The target is an RNase H type-1 domain-containing protein from Alkalibacterium.

Target sequence: MLKIYSDAAVSPKEKIAGAGLVIVGEDLYEQLSIPLSSIKDNHLAELIAFSHAVNWPIEQQRTDEWTIFHTDSQLVAEAIEKNHIKNSLYVEVFQSIMASLAHLSFYEIKWIPEKENKGADNLAKQALAKQRKSRK

Starting nanobody, numbered sequentially along the chain: DVQLVESGGGLVQAGGSLRLSCAASGFSVSTGIMYWGRQAPGKGREWVSDIAGRRGSTYYASSVKGRFTISRDNAKNTLYLQMNNLKPEDTALYYCVKQFYRNGNLLFVWGQGTQVTVSS

The predicted pose of the binder on its target:
């Protein structure tokens, strides 16, 4: 069984964001801090962070494991439940998320409060901070 | 340099078959997700099939499931779409697409497309 947590942090003024992923398996603990350039929209950043989460099992060839995705974004959770997102800015990343989920044998999407997602949040903030140093 | 070149389109009678090819360069077809999409005249774009991961897990839209088969040849770095029992409503421009992450962001690269026309 895999548990995957994702979160995003955005600096709209700087037009940068970061994605954070925590991946937990039986003998597996992975932490990813992913810089996202040219992103200022909070919802888009959350969707991109979640897209990294759902693509991770595909890239690691672990699509047959029961996978629980944790997000604190209501937009992400609701869009997947309804299989629909109306904002054209989000359509491409949403389509990628749904395509990736279709390749997983068993998955669940679990909405969690922000206070329960601090690991992913911290990694997202680290990615954002790292970009500031690289731009200077 | 990432490029996608489709071929194999043409005119075919209803009930017939075609095999589309997508020659890829600049990346391996065996990694990530690749798609076949189509756009019929006067309609929006539609994803019809995709293939993912090194195992080549496949997905099909309900409108084509059981009639179309996506596959790839890693040695030729080529993606295929075998289309059987074609219907007039399958008439569209067909294109292949590769999904990437670049600088953390999701990016799609599109081919030019190949026309499929199914006559009744």
């Amino acid at each position: 069984m895999l548990k995957i947590y994702s979160d995003a942090a955005v600096s709209p003024k700087e037009k940068i964001a970061g994605a954070g992923l925590v991946i937990v398996g039986e003998d597996l603990y992975e932490q990813l801090s992913i810089p996202l350039s040219s992103i200022k929209d909070n919802h888009l950043a959350e969707l991109i962070a979640f897209s990294h989460a759902v693509n991770w099992p595909i890239e690691q060839q672990r699509t047959d494991e029961w996978t629980i995705f944790h997000t604190d974004s209501q937009l992400v959770a609701e869009a997947i439940e309804k299989n629909h997102i109306k904002n054209s800015l989000y359509v491409e990343v949403f389509q990628s998320i749904m395509a990736s989920l279709a390749h997983l044998s068993f998955y669940e999407i679990k909405w969690i409060p922000e206070k329960e997602n601090k690991g992913a949040d911290n990694l997202a903030k680290q990615a954002l901070a790292k970009q500031r140093k690289s731009r200077k | 340099d990432v490029q996608l070149v489709e071929s194999g389109g043409g005119l075919v009678q209803a009930g017939g078959s075609l095999r589309l090819s997508c020659a890829a360069s600049g990346f391996s077809v065996s990694t990530g997700i690749m798609y076949w999409g189509r756009q019929a005249p006067g309609k929006g774009r539609e994803w019809v099939s995709d293939i993912a991961g090194r195992r080549g897990s496949t997905y099909y839209a309900s409108s084509v499931k059981g009639r179309f088969t996506i596959s790839r040849d890693n040695a030729k770095n080529t993606l295929y779409l075998q289309m059987n029992n074609l219907k007039p409503e399958d008439t569209a421009l067909y294109y292949c697409v590769k999904q990437f992450y670049r600088n953390g962001n999701l990016l799609f690269v599109w081919g030019q497309g190949t026309q499929v026309t199914v006559s009744s």

All structures and outcomes here are computed predictions about the interface, and none has been checked by experiment.

## Variant 1

Problem: What do Y101F, N105D and F108L in the binder's CDR3 do to the starting parent?

Solution: Together they are predicted to be deleterious. Binder Y101 hydrogen-bonds to target S51 and N55, binder N105 to the target S37 backbone, and binder F108 rests against target E92 and S96. The variant has no reliable docked model, and no single substitution can be blamed.

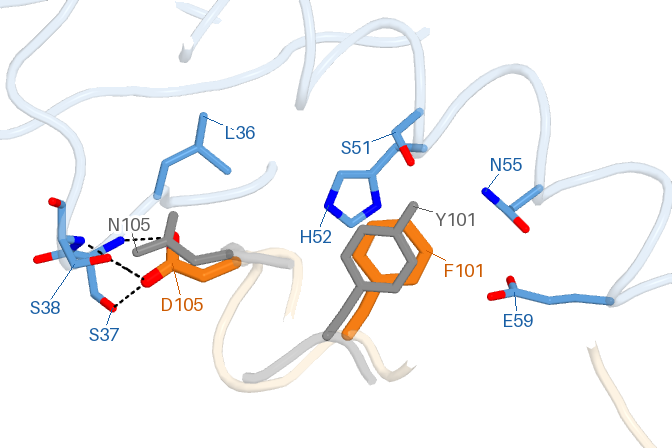
N105D and Y101F near target S37, S51, H52 and N55, with old side chains gray, new ones orange and target residues blue. Throughout, dashed lines are the polar contacts of just the one model drawn; the discussion ignores those that don't recur across predictions.

## Variant 2

Problem: How does the binder respond to S28T and I33L in CDR1?

Solution: This pair is predicted to be deleterious. Binder S28 has no consistent partner, whereas I33 lies against target I58 and S100. That makes I33L the likelier cause, although the new contacts are uncertain.

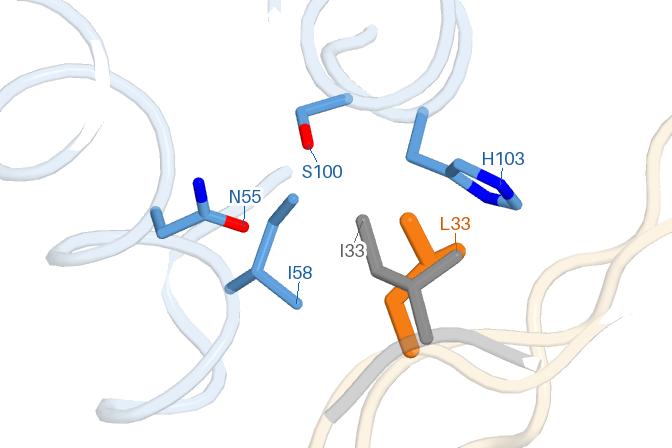
I33L beside target N55, I58, S100 and H103.

## Variant 3

Problem: What happens with I33L alone?

Solution: It is predicted to be deleterious, and the binder is no longer placed with confidence. Leucine matches isoleucine in size but branches farther from the backbone, which may fit target I58 and S100 less well in this parent.

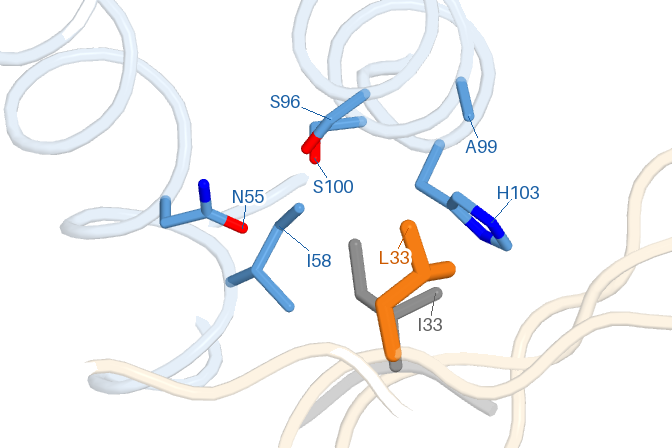
I33L among target I58, S96, A99, S100 and H103.

## Variant 4

Problem: What follows from A52S and S57N in the binder's CDR2?

Solution: The effect is predicted to be strongly deleterious. Both original residues lean on target H103, and binder S57 also hydrogen-bonds to it through backbone and side chain. No dependable complex emerges, perhaps because this arrangement is disturbed.

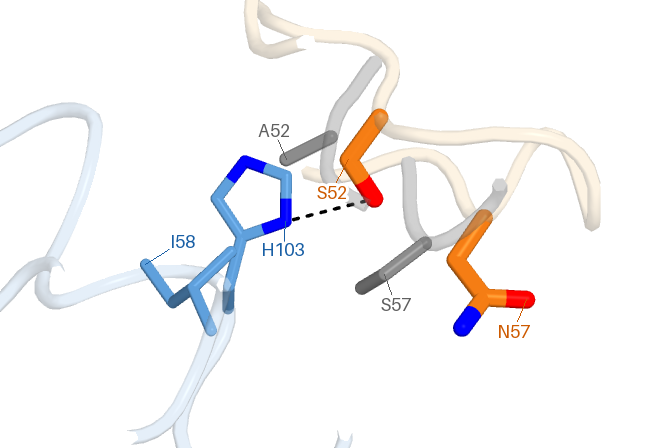
A52S and S57N near target I58 and H103.

## Variant 5

Problem: How does I33L fare alongside the CDR3 substitutions Y101F and N103D?

Solution: The combination is predicted to be beneficial and becomes the parent. Binder F101 gives up tyrosine's hydrogen bonds but lies against target S51, H52 and N55, so the hydroxyl appears dispensable. Binder L33 loses isoleucine's contact with target I58 and only grazes S96, A99, S100 and H103. Binder D103, like the asparagine before it, just brushes target P35 to S37.

Elsewhere, binder W47 trades its hydrogen bond to target Q95 for contact with S96 and A99, while binder Y35 leaves target A99. Since I33L alone is unfavorable, its companions seem to compensate, though their contributions cannot be separated.

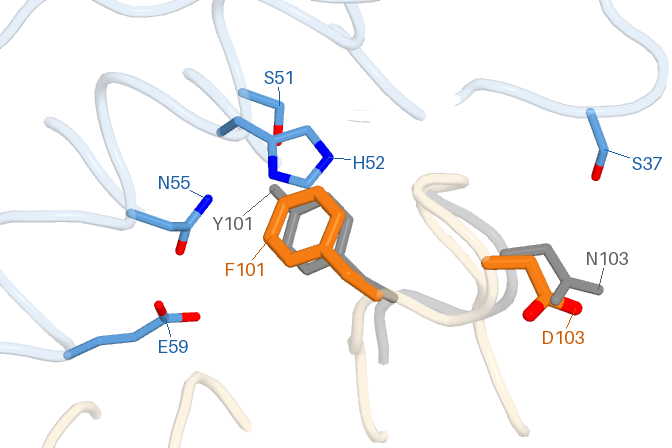
Y101F and N103D near target S37, S51, H52 and N55.

## Variant 6

Problem: What is the effect of L106Q in the binder's CDR3?

Solution: It is predicted to be strongly deleterious, leaving no reliable complex. Binder L106 meets target V93 in a hydrophobic contact. Glutamine probably suits this spot poorly because burying an amide is costly without hydrogen-bond partners.

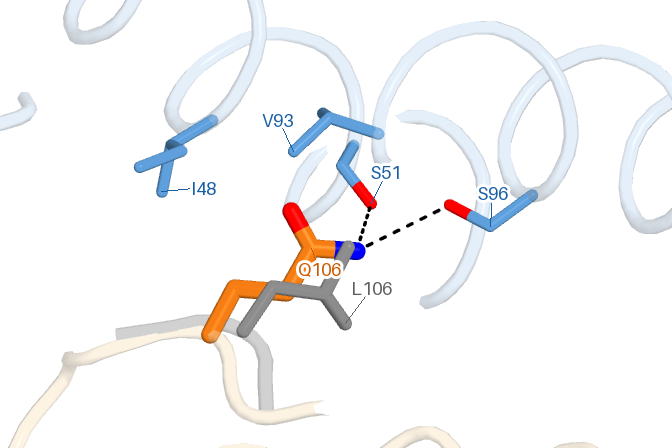
L106Q beside target I48, S51, V93 and S96.

## Variant 7

Problem: How do R54E in CDR2 and G104S in CDR3 affect the binder?

Solution: They are predicted to be strongly deleterious. Binder R54 rests on target Q61, and the binder G104 backbone hydrogen-bonds to target H52. The charge reversal could matter, or serine could distort a loop shape that glycine allows. Without a trustworthy model, both remain possible.

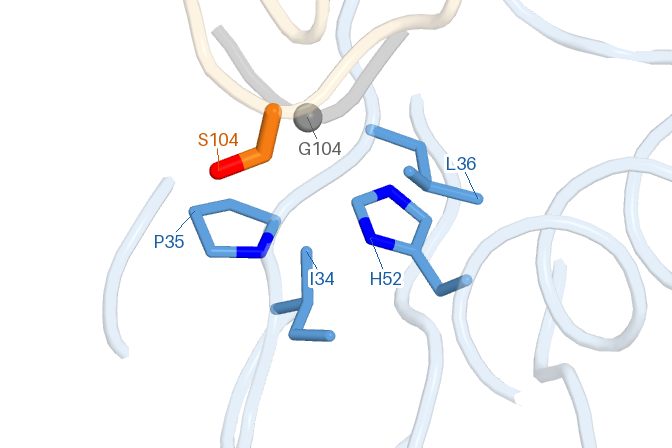
G104S near target I34, P35, L36 and H52.

## Variant 8

Problem: What comes of N105Y and F108R in CDR3?

Solution: A strongly deleterious effect is predicted, with uncertain docking. Binder N105 hydrogen-bonds to the target S37 backbone and touches I39, a fit that bulky tyrosine may not reproduce. Arginine may also be a poor replacement for the flat ring of binder F108 against target E92 and S96, despite the nearby negative charge.

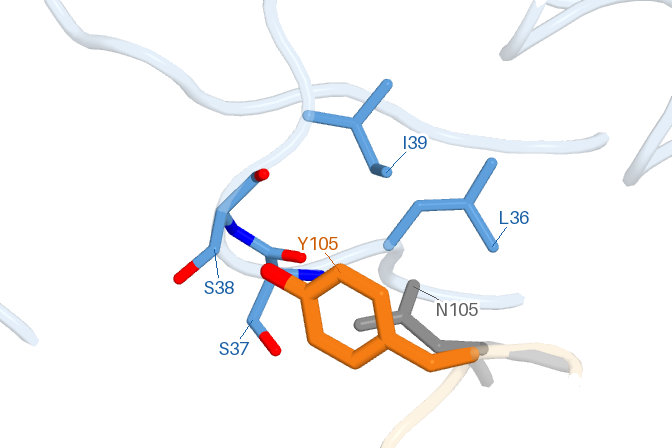
N105Y overlaid on the parent's pose, near target L36, S37, S38 and I39.

## Variant 9

Problem: What if A52N and R55S in CDR2 accompany F108K in CDR3?

Solution: This set is predicted to be strongly deleterious. It removes the salt bridge from binder R55 to target D64, takes the ring away from target E92 and S96, and alters a neighbor of target H103. Any of these could account for the unresolved placement.

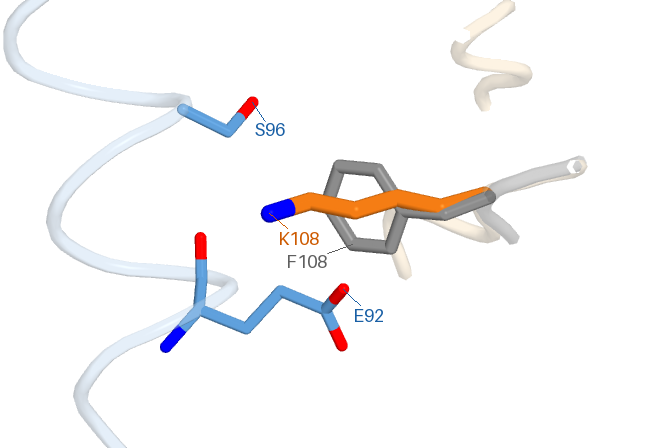
F108K overlaid on the parent's pose, beside target E92 and S96.

## Variant 10

Problem: How does CDR2 respond to D50I, R55N and Y59F?

Solution: The variant is predicted to be strongly deleterious and cannot be docked reliably. In the parent, binder D50 hydrogen-bonds to target H103, binder R55 pairs with target D64, and binder Y59 touches target A102. Isoleucine cannot supply that hydrogen bond, nor asparagine that charge, so lost polar contacts are a plausible cause.

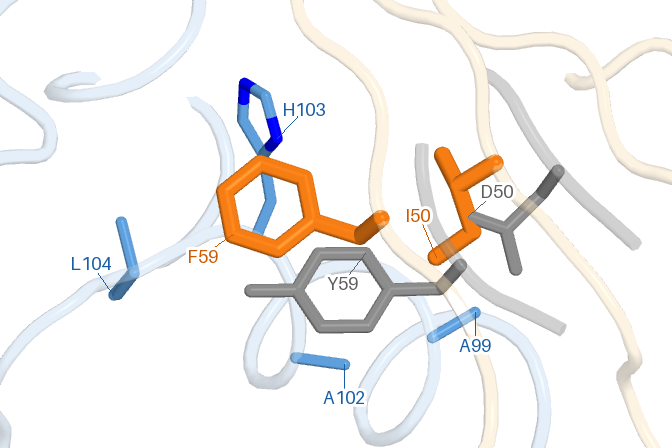
Y59F and D50I near target A99, A102, H103 and L104.

## Variant 11

Problem: What do I51V in CDR2 and N105T and L106M in CDR3 do together?

Solution: Though chemically mild, they are predicted to be strongly deleterious. Binder I51 hardly reaches target H103, whereas binder N105 and L106 engage target S37 and V93, respectively. The new contacts are unknown, but the CDR3 sites may be sensitive to side-chain shape.

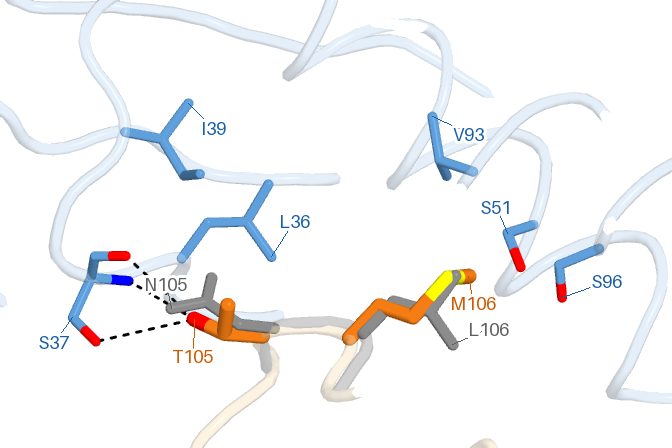
L106M and N105T near target S37, I39, V93 and S96.

## Variant 12

Problem: Where do D50F and A52N in CDR2, with F101R in CDR3, leave the binder?

Solution: The result is predicted to be strongly deleterious, with no settled complex. Two patches change at once: binder D50 and A52 meet target H103, while binder F101 covers target S51, H52 and N55. Disrupting either might be enough.

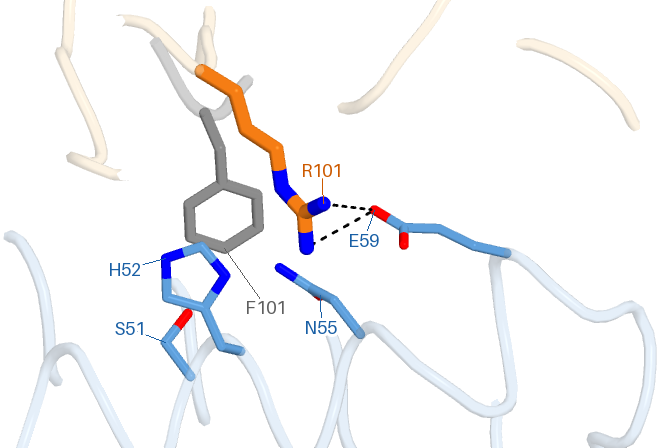
F101R beside target S51, H52, N55 and E59.

## Variant 13

Problem: What about Y59T in CDR2 with F101L and F108K in CDR3?

Solution: These are predicted to be strongly deleterious. The binder loses three aromatic rings, which face target A102, the S51/H52/N55 patch and the E92/S96 patch. Reduced packing is a reasonable inference, though the variant's geometry is uncertain.

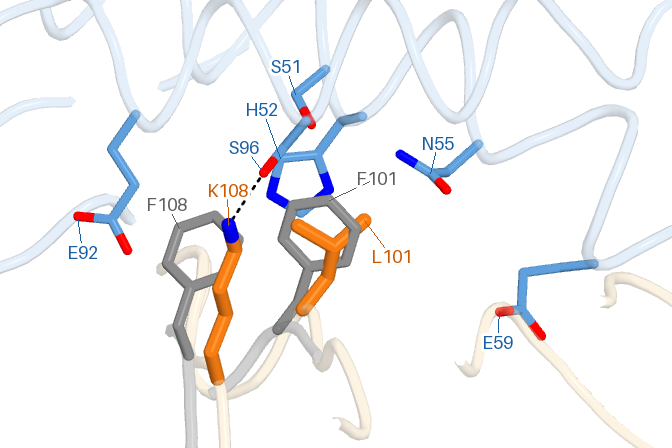
F101L and F108K near target S51, H52, N55, E92 and S96.

## Variant 14

Problem: How does F101H in CDR3 behave alone?

Solution: It is predicted to be strongly deleterious, and docking becomes unreliable. Histidine is aromatic but smaller and more polar than phenylalanine. Target S51, H52 and N55 seem to prefer the six-membered ring that phenylalanine and tyrosine share.

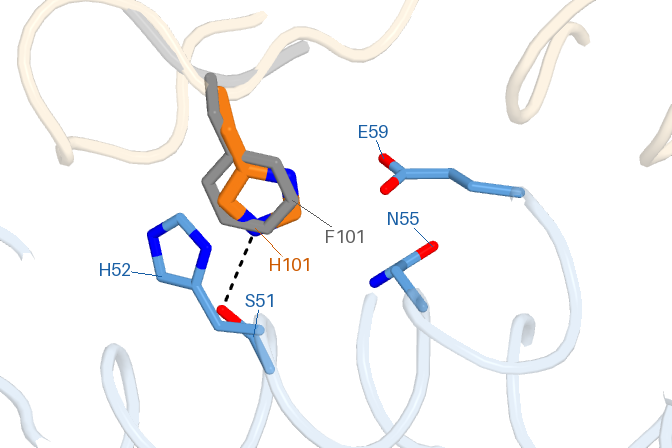
F101H beside target S51, H52, N55 and E59.

## Variant 15

Problem: What does A52H in the binder's CDR2 do?

Solution: It is predicted to be beneficial and joins the parent. Alanine contacts only target H103. Histidine keeps that contact, reaches target I58 and S100, and hydrogen-bonds to target N55, apparently filling space between the helices.

Binder Q99 loses its own hydrogen bond to target N55, while binder R55, N105 and L106 gain contacts with target Q61, L36 and I48, respectively.

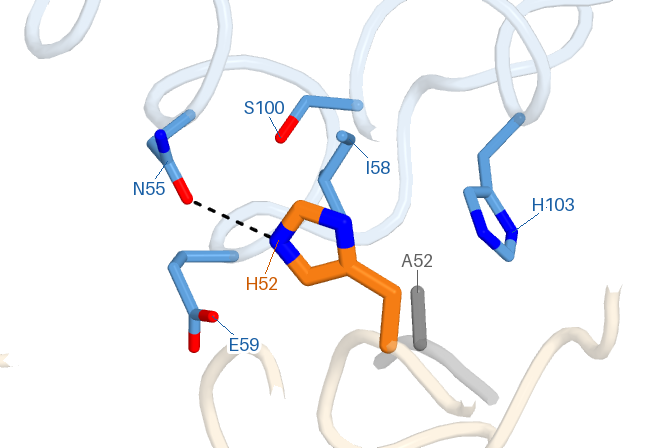
Binder A52H among target N55, I58, S100 and H103.

## Variant 16

Problem: What results from S28T in CDR1 and F100L in CDR3?

Solution: The pair is predicted to be strongly beneficial, and both are carried forward. Neither binder position consistently touches the target before or after, so contacts do not explain the gain. An indirect effect on loop shape is possible.

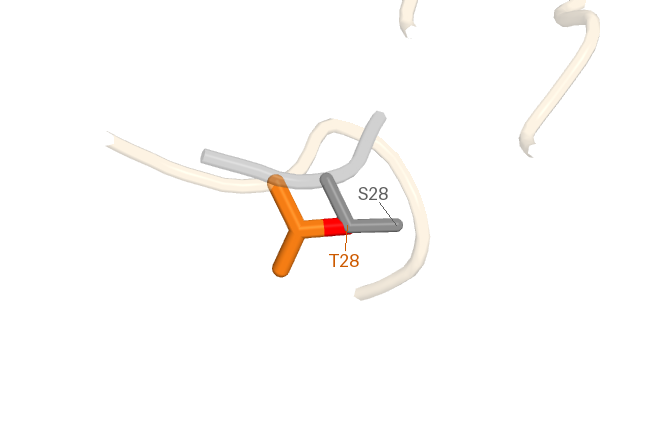
S28T in the binder, with no target residue close enough to draw.

## Variant 17

Problem: How does Y59F in CDR2 fare by itself?

Solution: It is predicted to be neutral, so the parent keeps Y59. Either ring only skims target H103, suggesting that the hydroxyl matters little here. Binder S57 gains a backbone hydrogen bond to target H103 without clear benefit.

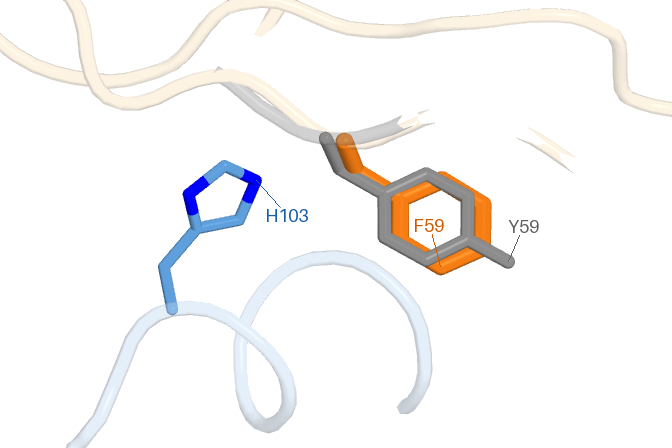
Y59F beside target H103.

## The resulting design

Variant 16 is the best design, carrying S28T, I33L, A52H, F100L, Y101F and N103D. Its interface is confidently modelled and predicted to be far better than the starting one.

Final sequence: DVQLVESGGGLVQAGGSLRLSCAASGFTVSTGLMYWGRQAPGKGREWVSDIHGRRGSTYYASSVKGRFTISRDNAKNTLYLQMNNLKPEDTALYYCVKQLFRDGNLLFVWGQGTQVTVSS

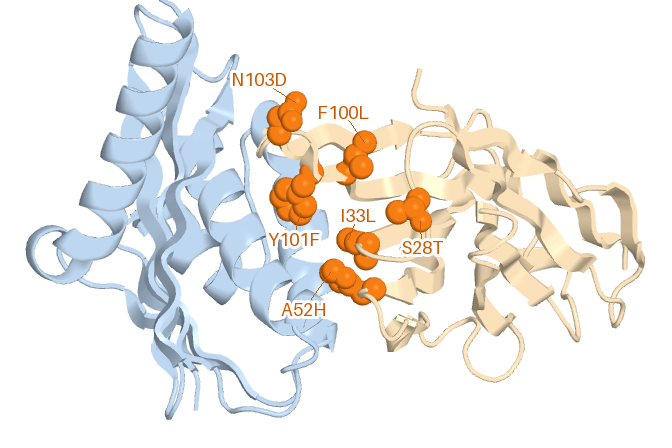
The whole final complex, with the target pale blue, the binder pale orange and side chains that differ from the start as orange spheres.

## What this target wants

In the binder's CDR3, the predictions favor a six-membered aromatic ring at 101 against target S51, H52 and N55, and leucine at 106 against target I48 and V93. In CDR2, they favor histidine at 52, which spans target I58 and H103 and hydrogen-bonds to N55 and S100. Single substitutions support all three choices.

Other preferences rest on combined substitutions and are less certain: binder F108 against target E92, V93 and S96, binder D50 and S57 as hydrogen-bond partners for target H103, binder G104 beside target H52, and binder N105 bonding to target S37. Away from the interface, binder T28 and L100 are favored as a pair.

The predictions argue against glutamine at binder position 106, histidine at 101, and I33L alone in the starting design. They also disfavor the tested combinations that put a positive charge at 101 or 108, or a hydrophobic side chain at 50.